# A nanobody interface on a bacterial copper chaperone

A proline marks this site on a bacterial copper chaperone. It sits in a loop just past the end of a helix, with a second, charge-rich helix nearby. The binder is a nanobody, numbered sequentially along its chain. All structures and binding effects here come from computation, not measurement.

Target: MSRITLKIGGMSCEHCVQRVTRALSALPGVKEVRVDLATGTASLEKPEELSREEIIRAVEEAGYRVEE

Starting nanobody: QVQLVESGGGLVQAGDSLRLSCAASGRTDDTAYYAWFRQAPGKEREFVAAITAAYGRTYYADSVRGRFTISKDNAKNTVNLRMNSLKSEDTAIYYCAAYVFDPSNPDDPGAKKEYWGQGTQVTVSS

A model of the two together, with the target as the first chain:
Amino acid sequence: MSRITLKIGGMSCEHCVQRVTRALSALPGVKEVRVDLATGTASLEKPEELSREEIIRAVEEAGYRVEE
Amino acid sequence: QVQLVESGGGLVQAGDSLRLSCAASGRTDDTAYYAWFRQAPGKEREFVAAITAAYGRTYYADSVRGRFTISKDNAKNTVNLRMNSLKSEDTAIYYCAAYVFDPSNPDDPGAKKEYWGQGTQVTVSS
């Protein structure tokens, strides 16, 4: 398990926080998802096998984008 | 509130194929993903494969990638694991799991409850 932080574009409200949280939490093995609306960031613990590309895809399927 | 029943295990020879099924019932509407885990004698339970409920995305442990296929039949509400090119190291009890979002804590929309089946034995002889 490792912890990563993502910059999320397109989050503007509390519903966005919930949608991003659930999208990331639906990835197998992901834990401790924390989304901060003020900074536009999400952090999560992930298994080593889960790639950054898969995480980005989950965010995009929810209607947001990973910046950087 | 979710019940999971595995089936399809058995004794096979190395190189054979086997198909496991997991019948899910109860309150499955808010499921995040289903997974298969396995536990060999004297080892920790290990991840095998997962499928997300929303978009059907699949994930595999490196040890099974290319040999095993997880799928979901929404009409039957079953999660299947097709295992090809079986090896002796695949011998284990295979468990189906469901990870279901838990609405009882609105402050943590990502919280999930885990539900587990009782397991089905797969034995691969040489």

Each step mutates the working design, the best one so far, and is compared with it.

## The binder's CDR2 and CDR3 loops

Step 1 makes Y59F and F101S, and the variant is predicted to bind the target far worse. Beforehand, binder Tyr59 in CDR2 lies against target Pro28, Leu50 and Glu54, while binder Phe101 in CDR3 covers target Arg22, Ser25 and Ala26. Afterward, the complex cannot be modelled reliably. Losing a whole ring at 101 seems more disruptive than losing a hydroxyl at 59, though this step cannot separate them. Neither is kept.

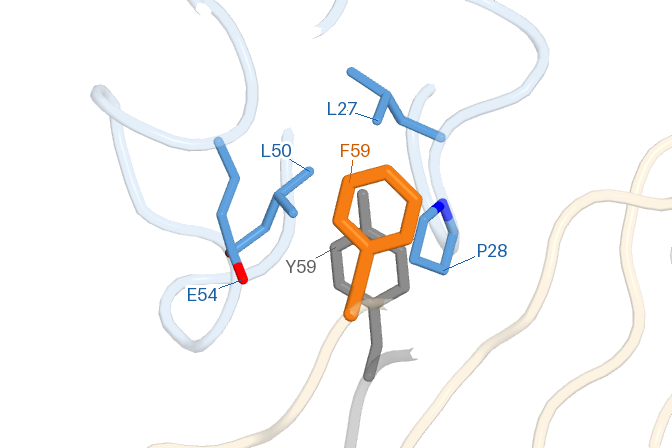
Y59F near target Leu27, Pro28, Leu50 and Glu54, with the old side chain gray, the new one orange and the target's residues blue. These views use one predicted model apiece and draw its polar contacts as dashes; the text goes by what most predictions agree on, which may be fewer bonds.

Step 2 pairs R57Y with G110A, and the binder is predicted to hold the target much less tightly. Binder Arg57 forms a salt bridge with target Glu61 but also rests against the like-charged target Arg57. Tyrosine touches both and hydrogen-bonds to the glutamate. In CDR3, alanine at 110 only grazes target Thr21 and Ser25, as the glycine does. These contacts do not explain so large a loss, and both mutations are dropped.

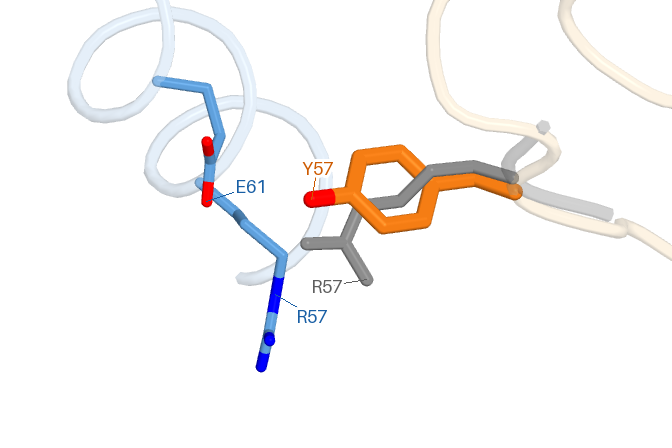
R57Y beside target Arg57 and Glu61.

Step 3 introduces P106K and E114S, which seem to leave predicted complex formation about where it is. Neither CDR3 position has a lasting contact with the target before or after, which may explain the tolerance. Binder Pro109 slips away from target Gln18 at no evident cost. The working design stays as it is.

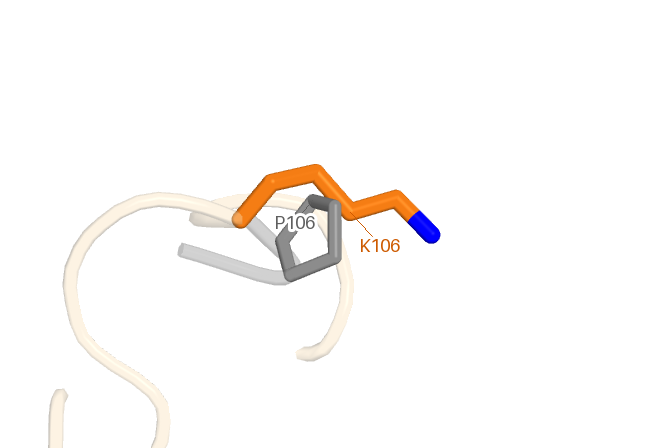
P106K, with no target residue near enough to draw.

Step 4 combines A54I and Y55R in CDR2, and the model suggests little effect on binding. Binder position 54 stays clear of the target with either side chain. Arginine at 55 keeps the tyrosine's contact with target Glu61 and adds a salt bridge. An exposed ion pair competes with water, which may be why no gain follows. Neither mutation is adopted.

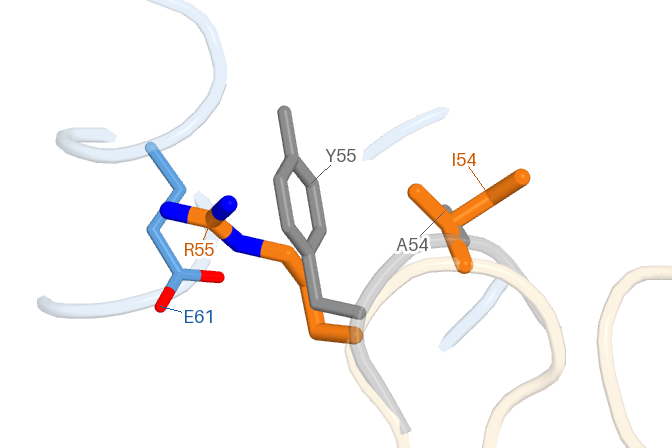
Y55R and A54I, with target Glu61.

## Around target Pro28 and the edge of CDR3

Step 5 makes A50E and G110L, and the variant is expected to bind far worse. In the working design, the methyl of binder Ala50 rests on target Pro28, and binder Gly110 skims target Thr21 and Ser25. The variant has no dependable placement on the target. A carboxylate may suit the nonpolar proline poorly, or leucine may crowd the helix. Both are discarded.

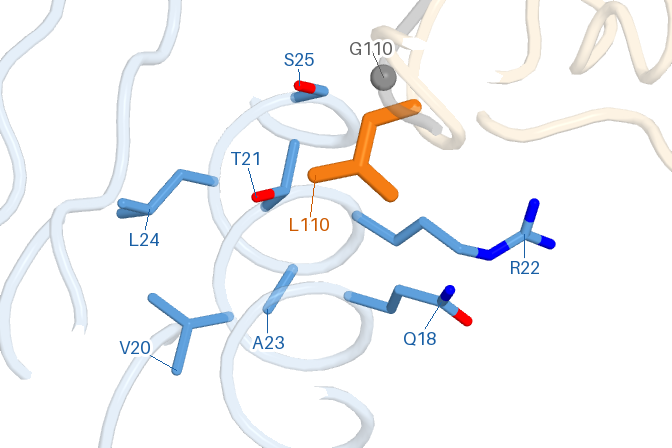
G110L, with the variant laid onto the earlier design's pose, near the target stretch that includes Gln18, Thr21, Arg22 and Ser25.

With Y33L and Y59H in step 6, the modelled binder appears to grip less tightly. Binder Tyr33 in CDR1 covers target Ala26, Leu27 and Pro28 and hydrogen-bonds to the backbone of Gly29. Leucine retains only the Ala26 and Pro28 contacts. Histidine at 59 still meets target Pro28 and Glu54, gaining a hydrogen bond to the latter, but loses Leu50.

Binder Phe101 also leaves target Ala26, and binder Pro109 leaves target Gln18. The new hydrogen bond apparently does not make up for the thinner interface, and the pair is rejected.

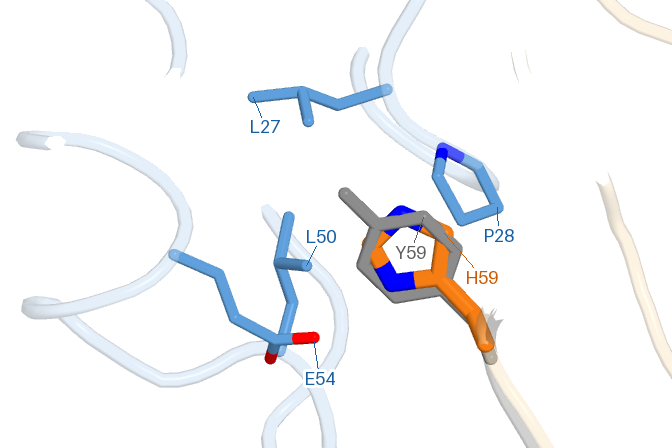
Y59H among target Leu27, Pro28, Leu50 and Glu54.

Step 7 pairs D108N with E114S, and predicted complex formation is essentially unaffected. Binder Asp108 has no persistent target contact, and asparagine merely brushes target Arg34. Position 114 again stays out of the interface. Removing these peripheral CDR3 charges seems to matter little, and the working design is unchanged.

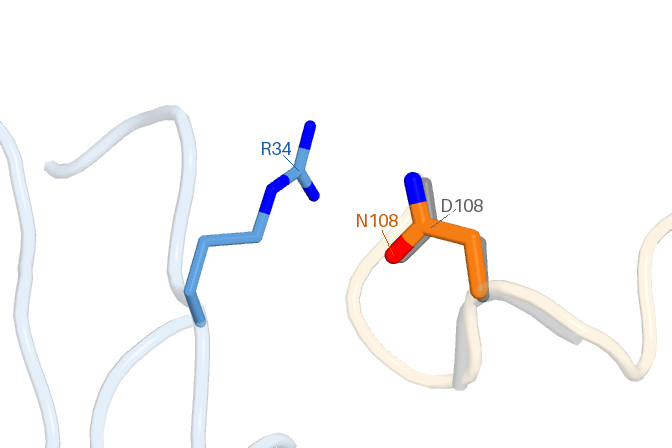
D108N near target Arg34.

Step 8 makes A50S and G110K, which the model says likely diminish binding sharply. No trustworthy complex emerges. Serine puts a hydroxyl where binder Ala50 meets target Pro28, and lysine adds length and charge where binder Gly110 passes target Thr21 and Ser25. Each replacement of Gly110 so far accompanies a large loss, hinting at a need for its small size or backbone freedom, but none is tested alone. Neither mutation is kept.

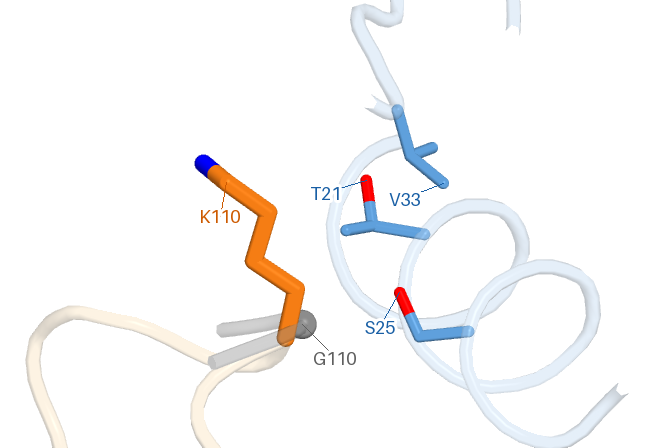
G110K with target Thr21, Ser25 and Val33.

Step 9 combines Y55F and Y59F, and the variant is predicted to bind the target better. The contacts are the same before and after: the binder's ring at 55 lies on target Glu61, and the ring at 59 on target Pro28, Leu50 and Glu54. Shedding hydroxyls may lower the cost of burying the rings, though the contacts offer no direct explanation. Both mutations enter the working design. Since Y59F is tolerated here, F101S becomes the likelier cause of the loss in step 1.

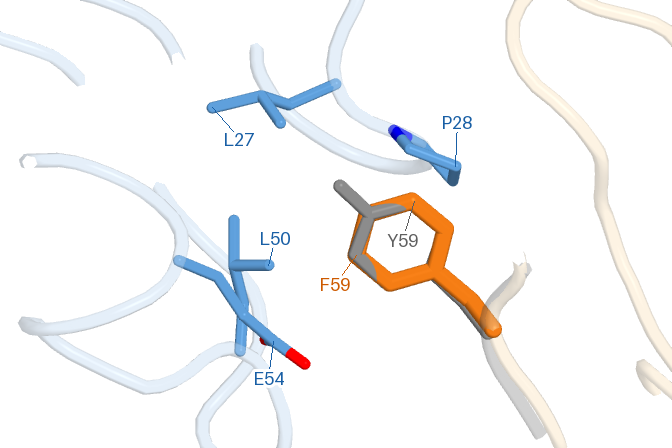
Y59F against target Leu27, Pro28, Leu50 and Glu54.

## The target's backbone and charged helix

With Y33R and K112L in step 10, the binder is predicted to bind more tightly. Arginine at 33 gives up the tyrosine's hydrogen bond to target Gly29 and its packing on Ala26. It instead hydrogen-bonds to the backbone of target Ser25, Ala26 and Leu27 while lying against Leu27 and Pro28. Carbonyls at a helix end lack their usual partners, so they plausibly suit a guanidinium group.

Leucine at 112 loses the lysine's hydrogen bond to the target Ser25 backbone and only grazes that residue, perhaps leaving it to the arginine. Elsewhere, binder Arg57 gains packing on target Glu61 and binder Phe59 reaches target Leu27, while binder Phe101 loses target Ser25 and Ala26. Both mutations are carried forward and share the credit.

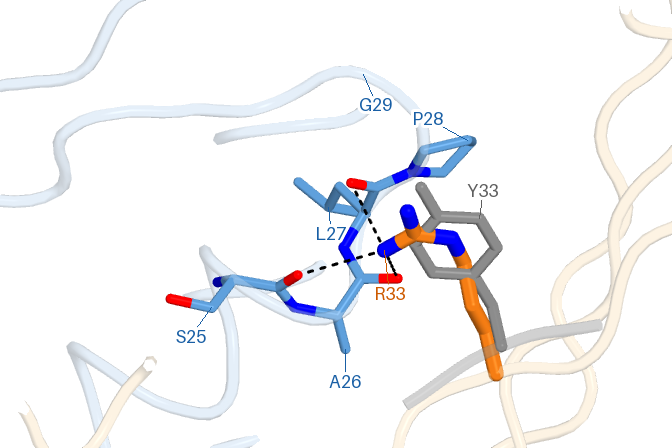
Y33R beside target Ser25, Ala26, Leu27, Pro28 and Gly29.

Step 11 makes R57Q and F101Y, which seem to favor complex formation in the model. Glutamine at binder position 57 surrenders the contact and salt bridge with target Glu61. It still rests on target Arg57, now without charge repulsion, and hydrogen-bonds to the backbone of target Glu54. Tyrosine at 101 keeps the phenylalanine's packing on target Arg22 and adds a hydrogen bond to that residue's backbone. Either change could help, and both join the working design.

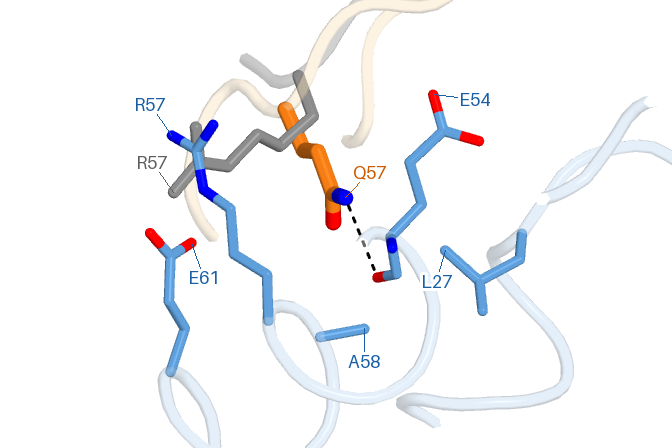
R57Q with target Leu27, Glu54, Arg57, Ala58 and Glu61.

Step 12 introduces R33K and F55M, and the model points to much weaker binding, with no reliable docked arrangement. Lysine keeps the charge of binder Arg33 but lacks the broad, flat group that spans the target backbone from Ser25 to Leu27. Methionine replaces the ring of binder Phe55, now lying on target Glu61 and Ala62, with a flexible chain. Since position 55 tolerates arginine in step 4, R33K is the stronger suspect, though unproven. Both are dropped.

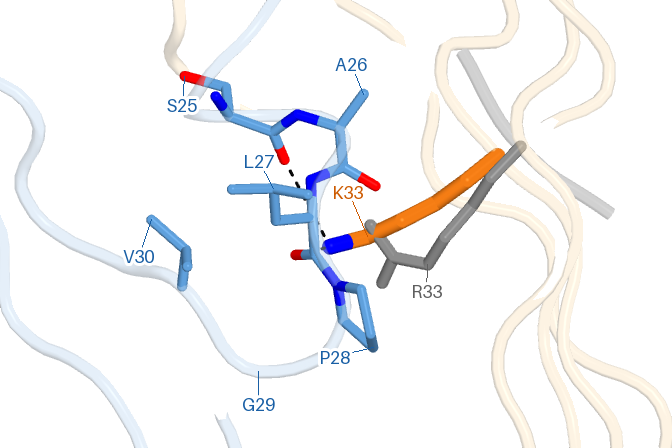
R33K beside the target segment from Ser25 to Val30.

## The target's Arg22–Pro28 stretch

Step 13 pairs A50Y with L112Y, and the variant is computed to bind far worse. The model cannot settle on a complex. Bulky rings replace binder Ala50, which touches target Pro28, and binder Leu112, which just reaches target Ser25. Crowding at either spot could be responsible, and neither mutation is retained.

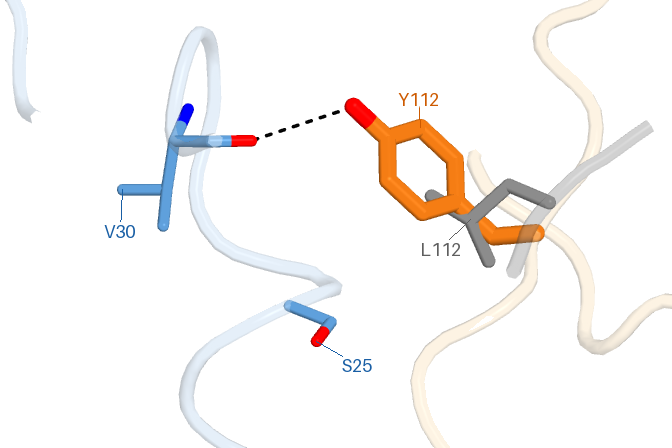
L112Y near target Ser25 and Val30.

With F59Q and Y101L in step 14, the binder is expected to bind much less tightly, and its position on the target becomes uncertain. Glutamine is a polar substitute for binder Phe59, which covers target Leu27, Pro28, Leu50 and Glu54. Leucine offers neither the flat face nor the hydroxyl that binder Tyr101 presents to target Arg22. Losing either ring could account for the result, and the working design keeps both.

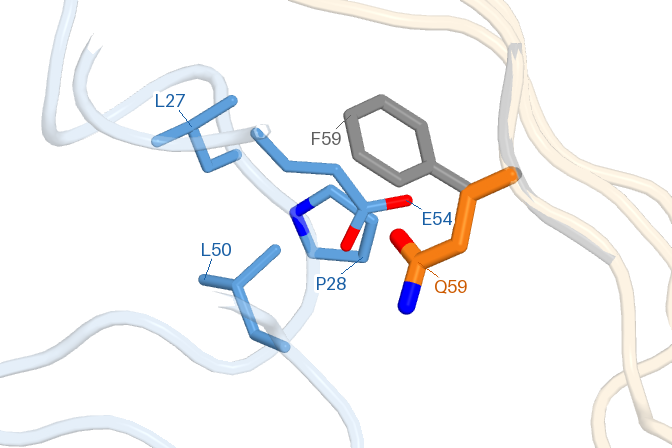
F59Q, with the variant laid onto the earlier design's pose, among target Leu27, Pro28, Leu50 and Glu54.

Step 15 makes Y101F and G110E, which appear to disfavor the modelled complex. Phenylalanine still lies on target Arg22 and picks up Ser25, but loses the backbone hydrogen bond. Glutamate at 110 glances off target Lys31 and Glu32, whereas the glycine skims Thr21 and Ser25. Binder Pro109 also loses target Gln18. The missing hydrogen bond or a shifted CDR3 may be the cause, and the pair is set aside.

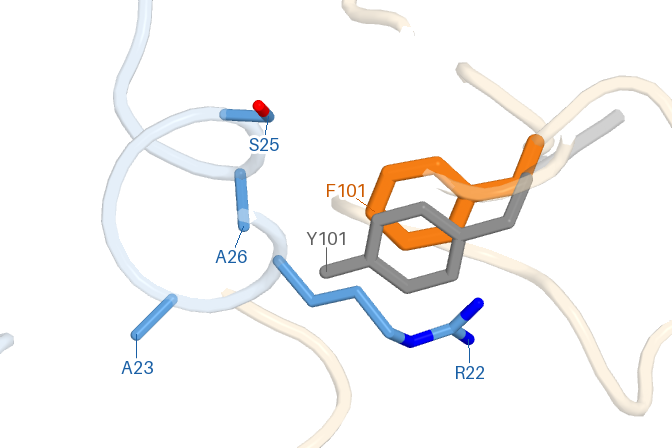
Y101F with target Arg22, Ala23, Ser25 and Ala26.

Step 16 combines Y101F and L112F, and the prediction is for greatly diminished binding. Again the ring at 101 stays on target Arg22 without the hydrogen bond. Phenylalanine at 112 touches target Ser25 as lightly as leucine does. Both variants that revert Tyr101 to phenylalanine lose ground, suggesting that its hydroxyl matters, but the contacts do not explain the steeper drop here. Neither mutation is kept.

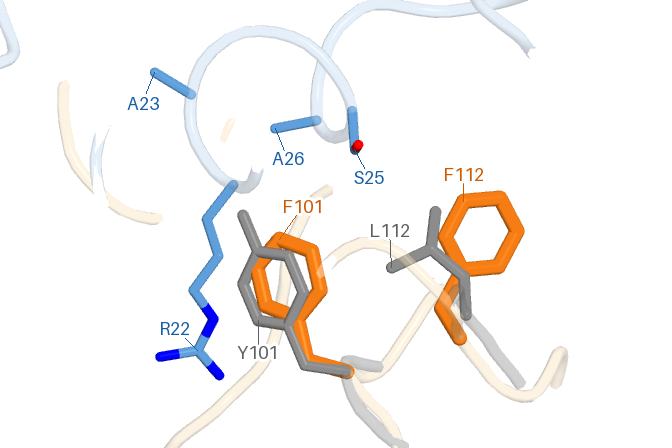
Y101F and L112F, with target Arg22, Ala23, Ser25 and Ala26.

## The whole interface

The best design is the one from step 11, carrying Y33R, Y55F, R57Q, Y59F, F101Y and K112L. It is predicted to bind far better than the starting nanobody, and its interface is modelled with confidence.

Final nanobody: QVQLVESGGGLVQAGDSLRLSCAASGRTDDTARYAWFRQAPGKEREFVAAITAAFGQTFYADSVRGRFTISKDNAKNTVNLRMNSLKSEDTAIYYCAAYVYDPSNPDDPGALKEYWGQGTQVTVSS

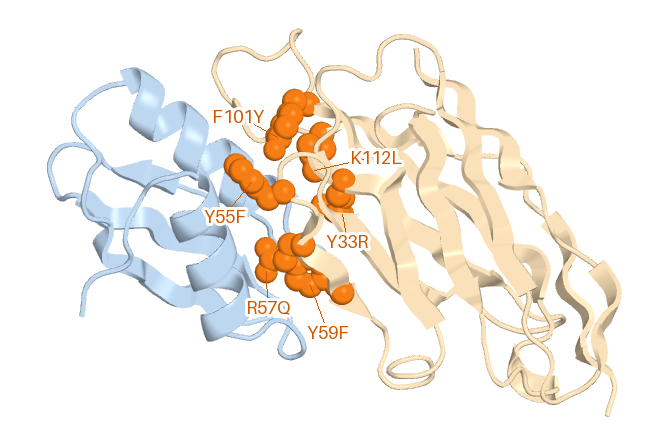
The whole final complex, with the target pale blue, the binder pale orange and the side chains that differ from the start as orange spheres.

Because every mutation comes with a partner, preferences at single positions remain inferences. Around target Pro28, the predictions favor nonpolar cover from a small binder Ala50 and an aromatic Phe59, with binder Arg33 hydrogen-bonding to the target backbone from Ser25 to Leu27. Binder Ala32 and Thr52 rest on neighboring target Ala26.

On the charged helix, they favor binder Phe55 over target Glu61 and Ala62, and a neutral, polar Gln57 that reaches the target Glu54 backbone. Adding a salt bridge to target Glu61 shows no advantage. At target Arg22 they favor binder Tyr101, which supplies both a ring and a backbone hydrogen bond, with binder Pro109 nearby on target Gln18 and Thr21.

The predictions argue against replacing binder Ala50 or Gly110, putting leucine or lysine at 33, using polar residues at 59, removing the ring at 101, or placing an aromatic at 112 in place of leucine. The mutations tried at binder positions 54, 106, 108 and 114, which have little or no target contact, bring no predicted gain.